# Nanobody design against a Kribbella Y4mF family transcriptional regulator

Target, a Y4mF family transcriptional regulator from Kribbella: MEIRSAHDLGAAVRQARARRRLTQEQLAREAGVSREWLIRLERGHARLELQLVLNTLAAAGLTLLVSDDDAATEDPTETAWEEVFSPLTAREPEHRRAVDG

Starting nanobody, numbered sequentially along the chain: QVQLQESGGGLVQPGGSLRLSCAASGTDISYNLMGWYRQAPGKERELVASINYLGGPFYAESVEGRFTISRDNVKNTLYLQMNSLKPEDTAMYYCRDISSNSWGQGTQVTVSS

Predicted complex (target, then binder):
């Protein structure tokens, strides 16, 4: 899933919560935040504590992946490089970029 | 690289208390969502308690009021104080760094009936 804004991140949290059939209250409790704080996250409020957002993503079973599109582009004249196989953590499959939903 | 080492399990009588510890290395747990899970024989592993970076705790209904999760950021150690233990609390208890999806090896808690 591609995240371009706080709104996209909030939608991802809501979708992950819905897949687990959790209410906002239940996810908020598991993440140790208020229900009102979680509602603000799901609505895409931009002024939330970043580390608490990351903790809440983890509670929802989500992992942020940052990718550099230049690593996948065809630009051999600029840099001689070879692709490196990198196994990633068990929390997120690495066979796709995070932009695929 | 992340290592979690649990201790403090054992055999205890009903109504007794135990304090579990989880010493972490390879990560600074002060920023992470940390949790205690348990697995009884023949059952799925379940979240018992968690604590976020600001100290916001969660407890499963079955343990609320009896268990207290805490952490010591100086010692990089997570704790679970377990009071008023019941035979139903008998399980292998696991420390987890939920943010990194890292698990400890577990410590056995047995509450004799």
């Amino acid at each position: 899933m591609e995240i371009r804004s706080a709104h996209d991140l909030g939608a991802a949290v809501r979708q992950a919560r819905a897949r687990r059939r959790l209410t906002q209250e239940q996810l908020a409790r598991e993440a140790g935040v208020s229900r009102e704080w979680l509602i603000r996250l799901e609505r895409g409020h931009a002024r939330l504590e970043l580390q608490l957002v990351l903790n809440t993503l983890a509670a929802a079973g989500l992992t942020l992946l940052v990718s550099d599109d230049d690593a996948a582009t065809e630009d051999p004249t600029e840099t001689a490089w070879e692709e490196v196989f990198s196994p990633l953590t068990a929390r997120e499959p690495e066979h796709r970029r995070a932009v695929d939903g | 690289q992340v290592q979690l080492q649990e201790s403090g399990g054992g055999l205890v009588q009903p109504g007794g208390s135990l304090r579990l510890s989880c010493a972490a290395s390879g990560t600074d747990i002060s920023y992470n969502l940390m949790g205690w899970y348990r697995q009884a024989p023949g059952k799925e592993r379940e979240l018992v308690a968690s604590i976020n970076y600001l100290g916001g705790p969660f407890y499963a209904e079955s343990v609320e009021g009896r268990f207290t999760i805490s952490r010591d950021n100086v010692k990089n150690t997570l704790y679970l104080q377990m009071n008023s233990l019941k035979p139903e609390d008998t399980a292998m208890y696991y420390c987890r760094d939920i943010s990194s999806n890292s698990w400890g090896q577990g410590t056995q808690v047995t509450v004799s009936s």

All structures and effects of sequence changes here are inferred from computer predictions, not measured.

## I98R

Q: The binder's Ile98, in CDR3, rests against target Ala58. What happens when it becomes arginine?

A: Predicted affinity falls sharply, and the model cannot place the binder reliably. In these surroundings, a long, charged side chain may be a poor substitute for a compact hydrophobic one.

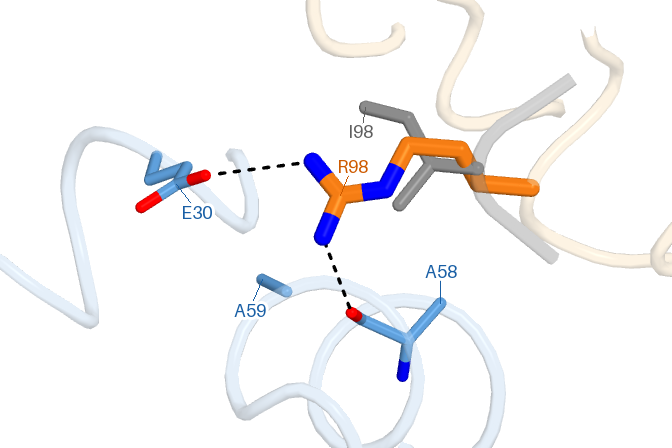
I98R near target Glu30, Ala58 and Ala59, with the old side chain gray, the new one orange and target residues blue. Here and below, any dashes link polar atoms that lie close in one sampled model; the description keeps to bonds found in a majority of the models.

## S50R, Y53M, L54I and Y59F

Q: In the binder's CDR2, Ser50 hydrogen-bonds to the backbone of target Glu30. Tyr53 lies against target Gln51 and Leu52 and bonds through its backbone to Asn55, while Leu54 touches target Leu52 and Tyr59 grazes target Arg29. How does replacing all four fare?

A: The variant badly underperforms in silico, with no dependable pose. Crowding at 50 or losing the ring at 53 could be responsible, but the swaps cannot be separated.

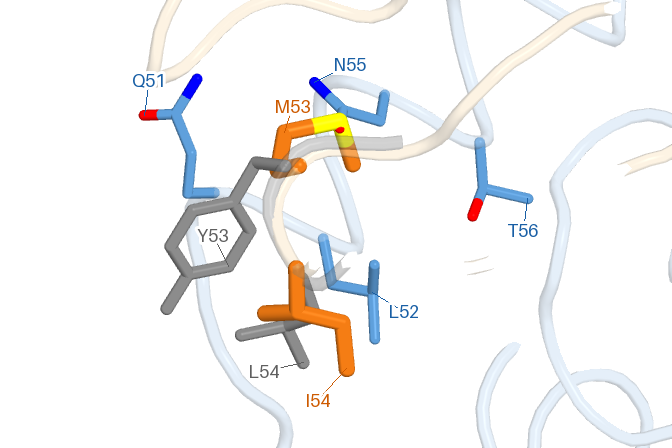
Y53M and L54I overlaid on the earlier pose, with target Gln51, Leu52 and Asn55.

## F58H

Q: The binder's Phe58, in CDR2, leans on target Arg29 and Glu30. What does histidine do here?

A: It is predicted to impair binding severely, leaving the docking uncertain. The smaller, more polar ring probably covers the hydrocarbon parts of those side chains less well.

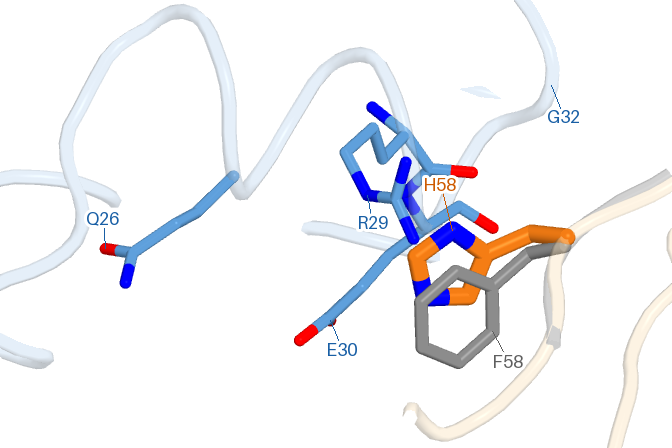
F58H overlaid on the earlier pose, with target Arg29 and Glu30.

## Y31Q, Y53L, L54W and S100P

Q: The binder's Tyr31, in CDR1, contacts target Gln51 and bonds through its backbone to Gln51 and Asn55. Tyr53 and Leu54 share target Leu52, and CDR3's Ser100 has no lasting contact. What follows from changing them together?

A: The modelled interaction gets much weaker, and no convincing complex emerges. Removing both rings beside target Gln51 is one possible cause, and the bulk of tryptophan is another.

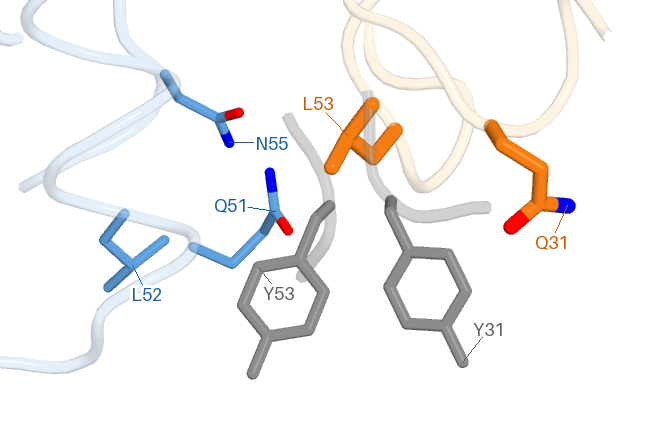
Y53L and Y31Q with target Gln51, Leu52 and Asn55.

## F58R

Q: What if the binder's Phe58, lying on target Arg29 and Glu30, becomes arginine?

A: This is predicted to be very harmful, and the binder's placement is unresolved. Arginine could pair with target Glu30, but it might be repelled by Arg29, and it offers no aromatic ring.

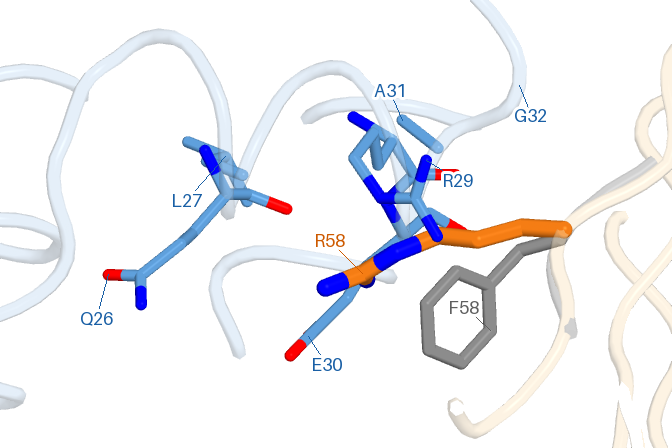
F58R overlaid on the earlier pose, with target Arg29 and Glu30.

## N52L

Q: The binder's Asn52, in CDR2, hydrogen-bonds to the backbone of target Ala31 and Gly32 and touches Leu52 and Asn55. How does similarly sized leucine compare?

A: Predicted affinity drops steeply, with no trustworthy pose. Leucine's side chain cannot hydrogen-bond, so it likely leaves the target's backbone groups without a partner.

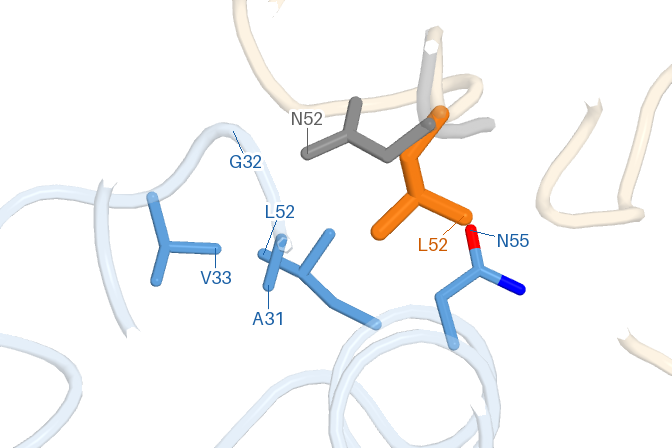
N52L overlaid on the earlier pose, with target Ala31, Gly32, Leu52 and Asn55.

## Y31P, L33V, S50G and I98V

Q: On the binder, Tyr31 bonds to target Gln51 and Asn55, and CDR1's Leu33 lies against target Asn55 and Ala59. Ser50 bonds to target Glu30, and Ile98 meets target Ala58. What comes of shrinking all four?

A: The modelled interaction becomes far weaker, and the model settles on no clear arrangement. Shorter side chains may leave gaps, and proline has no backbone NH to donate, though no single swap can be blamed.

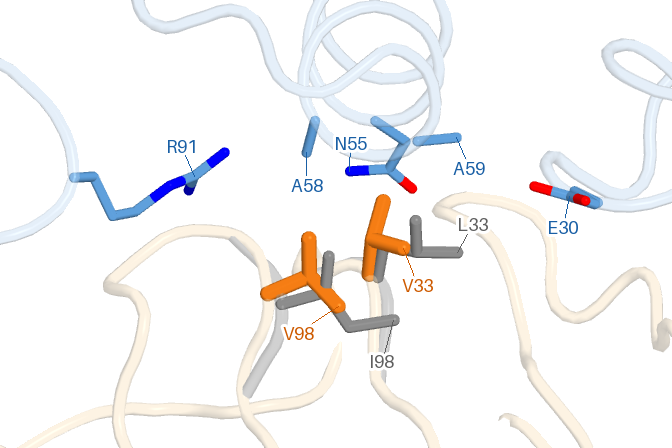
L33V and I98V overlaid on the earlier pose, with target Asn55, Ala58 and Ala59.

## D28S, S50P, F58Y and I98R

Q: The binder's Asp28, in CDR1, makes no regular contact. Ser50 bonds to target Glu30, Phe58 covers target Arg29 and Glu30, and Ile98 touches target Ala58. How does this combination do?

A: Predicted affinity rises greatly, and this variant becomes the working design.

The binder's Arg98 forms a salt bridge with target Glu30, and both lies against Ala59 and bonds to its backbone, despite the like charge of target Arg20 nearby. Pro50 rests on target Glu30. Tyr58 sits on target Gly32 and Val33, hydrogen-bonding to the backbone of Ser34. Ser28 still has no steady partner, and Tyr53 loses its packing on target Leu52.

Since I98R alone is predicted to be harmful, the context matters. Perhaps Pro50 and Tyr58 seat the binder so that arginine can pair with target Glu30, but the gain belongs to the set.

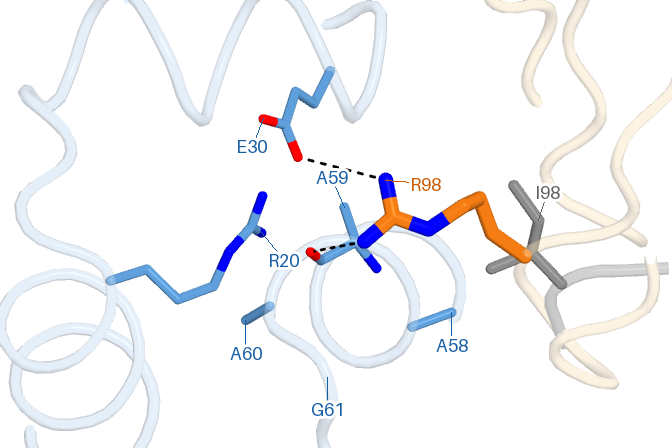
I98R with target Arg20, Glu30, Ala58 and Ala59.

## L33H and Y58M

Q: The binder's Leu33 now touches target Ala31, Asn55 and Ala59, while Tyr58 holds the target loop from Gly32 to Ser34. What do histidine and methionine bring?

A: The pair is predicted to impair binding heavily, and the pose becomes unreliable. Histidine may be too polar between two alanines, and methionine lacks tyrosine's ring and hydroxyl. Either could be the cause.

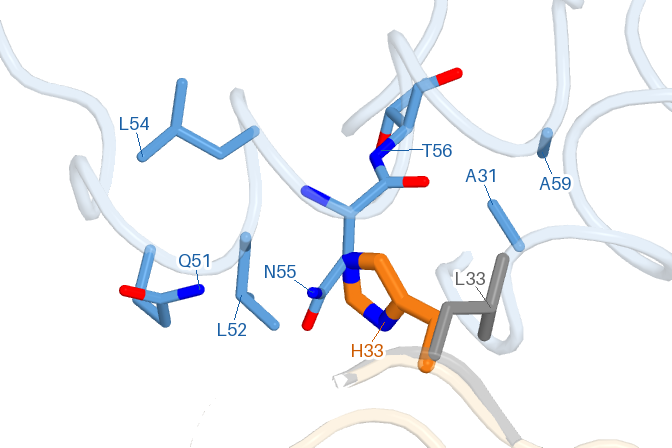
L33H overlaid on the earlier pose, with target Ala31, Asn55 and Ala59.

## S30R and N32D

Q: In the binder's CDR1, Ser30 has no steady partner and Asn32 only brushes target Asn55. What is the effect of charging both?

A: The variant outperforms the working design in silico and replaces it. Arg30 makes no regular contact and Asp32 still just brushes target Asn55, so the contacts do not explain the gain.

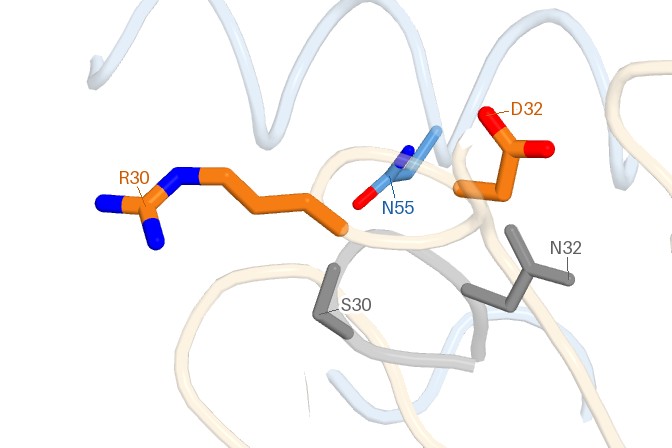
N32D and S30R with target Asn55.

## N52V and S99I

Q: The binder's Asn52 bonds to target Ala31 and Gly32, and CDR3's Ser99 skims target Asn55 and Ala58. What if both turn hydrophobic?

A: Down goes predicted affinity, by a wide margin, and the docking is uncertain. Like leucine, valine cannot make Asn52's side-chain hydrogen bonds, although Ile99 may also contribute.

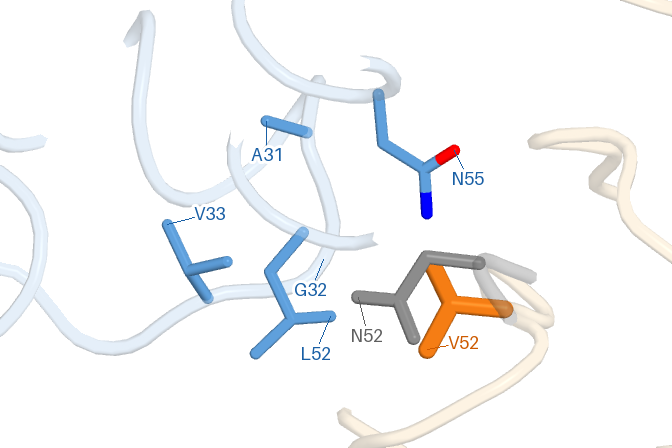
N52V with target Ala31, Gly32, Leu52 and Asn55.

## D32G

Q: The binder's Asp32 makes only glancing contact with target Asn55. What happens without its side chain?

A: The modelled interaction gets weaker. Gly32 keeps the glancing contact, and the binder's Arg98 gains packing on target Ala58, but Tyr58 loses its bond to target Ser34. Glycine may loosen CDR1, with effects felt across the interface.

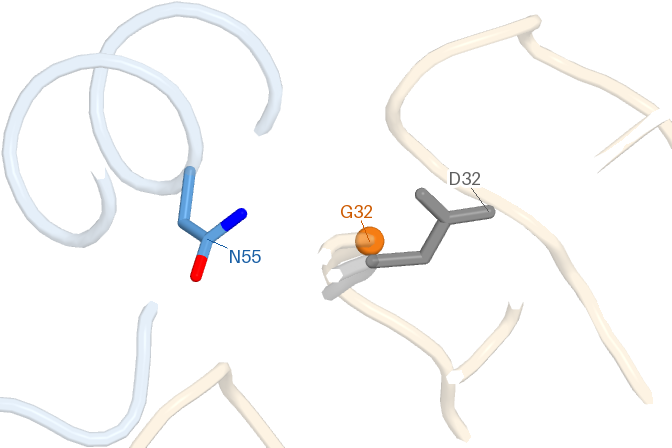
D32G with target Asn55.

## P57A

Q: The binder's Pro57, in CDR2, has no consistent contact with the target. How does alanine fare?

A: It is predicted to be helpful and joins the working design. Ala57 barely reaches target Gly32, but the binder's Asn52 now packs against that glycine and Arg98 against target Ala58. Tyr58 moves its hydrogen bond from the backbone of target Ser34 to that of Val33. Releasing proline's constraint plausibly lets the neighbors settle closer.

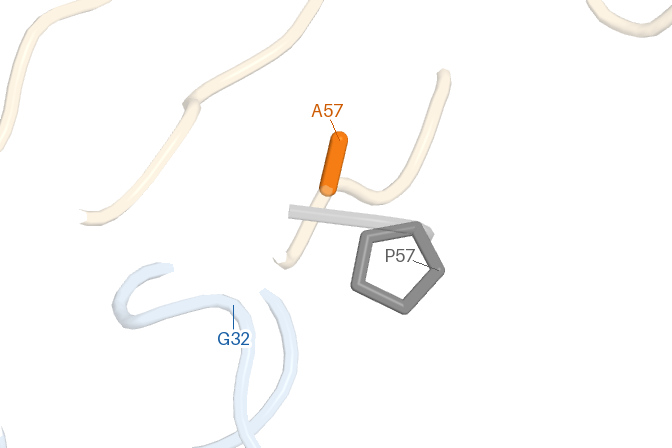
P57A with target Gly32.

## D32N, P50S, N52T and G56R

Q: On the binder, Asp32 brushes target Asn55, Pro50 rests on target Glu30, Asn52 bonds to target Ala31 and Gly32, and CDR2's Gly56 skims target Gly32. What results from two reversions plus threonine and arginine?

A: The variant underperforms drastically in silico, without a credible pose. Threonine may be too short to reproduce Asn52's bonds, but the other swaps are also suspects.

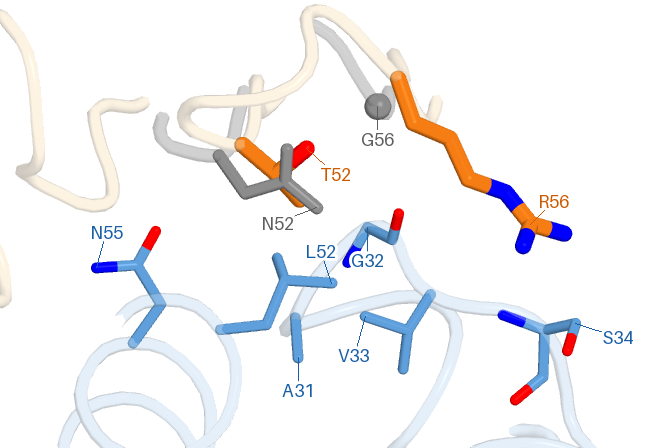
N52T and G56R overlaid on the earlier pose, with target Ala31, Gly32, Leu52 and Asn55.

## D32N and P50H

Q: With the binder's Asp32 at the edge of target Asn55 and Pro50 against target Glu30, what do asparagine and histidine change?

A: Predicted affinity falls a long way. Asn32 keeps the light contact, and His50 bonds to the backbone of target Glu30. The binder's Leu33 trades target Ala31 for Ala58, Tyr58 gains target Glu30, and both Asn52 and Tyr58 lose their packing on target Gly32. The larger histidine may push the binder off that loop, though D32N could share the cost.

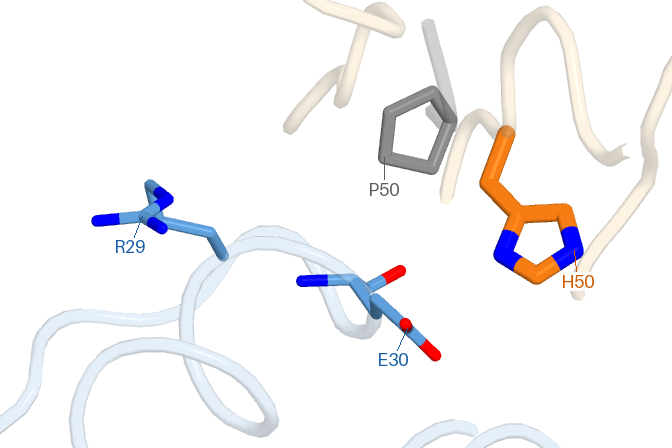
P50H with target Arg29 and Glu30.

## A57G

Q: The binder's Ala57 just grazes target Gly32. What does removing its methyl group do?

A: The swap is predicted to impair binding. Gly57 still grazes target Gly32 and Tyr58 gains packing on target Ser34, but the binder's Asn52 loses its bond to target Ala31 and its packing on Gly32 and Asn55. Alanine may strike a balance between rigid proline and flexible glycine.

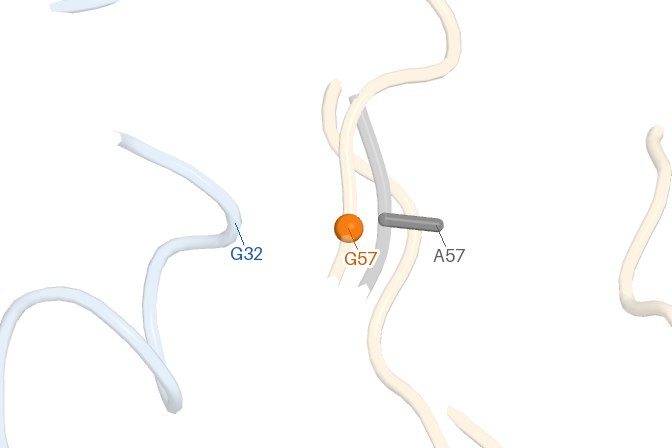
A57G with target Gly32, the old binder overlaid on the new pose.

## What this target wants from a binder

The best design carries D28S, S30R, N32D, S50P, P57A, F58Y and I98R. It far outperforms the start in silico, with a confidently modelled interface.

Its sequence is: QVQLQESGGGLVQPGGSLRLSCAASGTSIRYDLMGWYRQAPGKERELVAPINYLGGAYYAESVEGRFTISRDNVKNTLYLQMNSLKPEDTAMYYCRDRSSNSWGQGTQVTVSS

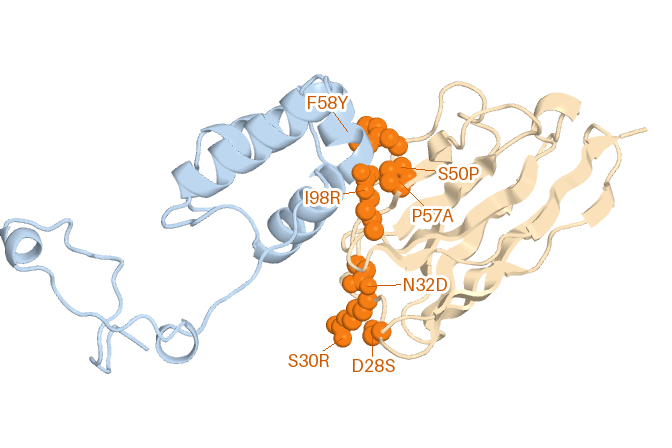
The whole final complex, with the target pale blue, the binder pale orange and side chains that differ from the start as orange spheres.

The predictions favor a binder that satisfies the target's exposed backbone. Binder position 52 suits asparagine, which bonds to target Ala31 and Gly32. Position 58 suits a large, uncharged aromatic ring: tyrosine lies on target Arg29, Gly32 and Val33 and bonds to Val33's backbone.

Around target Glu30, they favor compact Pro50 and framework Leu47 for packing, with Arg98 supplying a salt bridge and bonding to the backbone of target Ala58 and Ala59. Arginine is favored only in the company of the other swaps.

The binder's Tyr31 and Tyr53 lie against target Gln51 and bond through their backbones to target Asn55, with Tyr53 also bonding to target Glu49. Hydrophobic Leu33 sits against target Ala31, Asn55 and Ala59. These three were changed only in groups, so their individual importance is less certain.

At the margins, the predictions favor Ala57 and the pair Arg30 and Asp32 on the binder. They disfavor hydrophobic replacements at 52, histidine or arginine at 58, glycine at 32 or 57 and, more tentatively, bulky side chains at 50.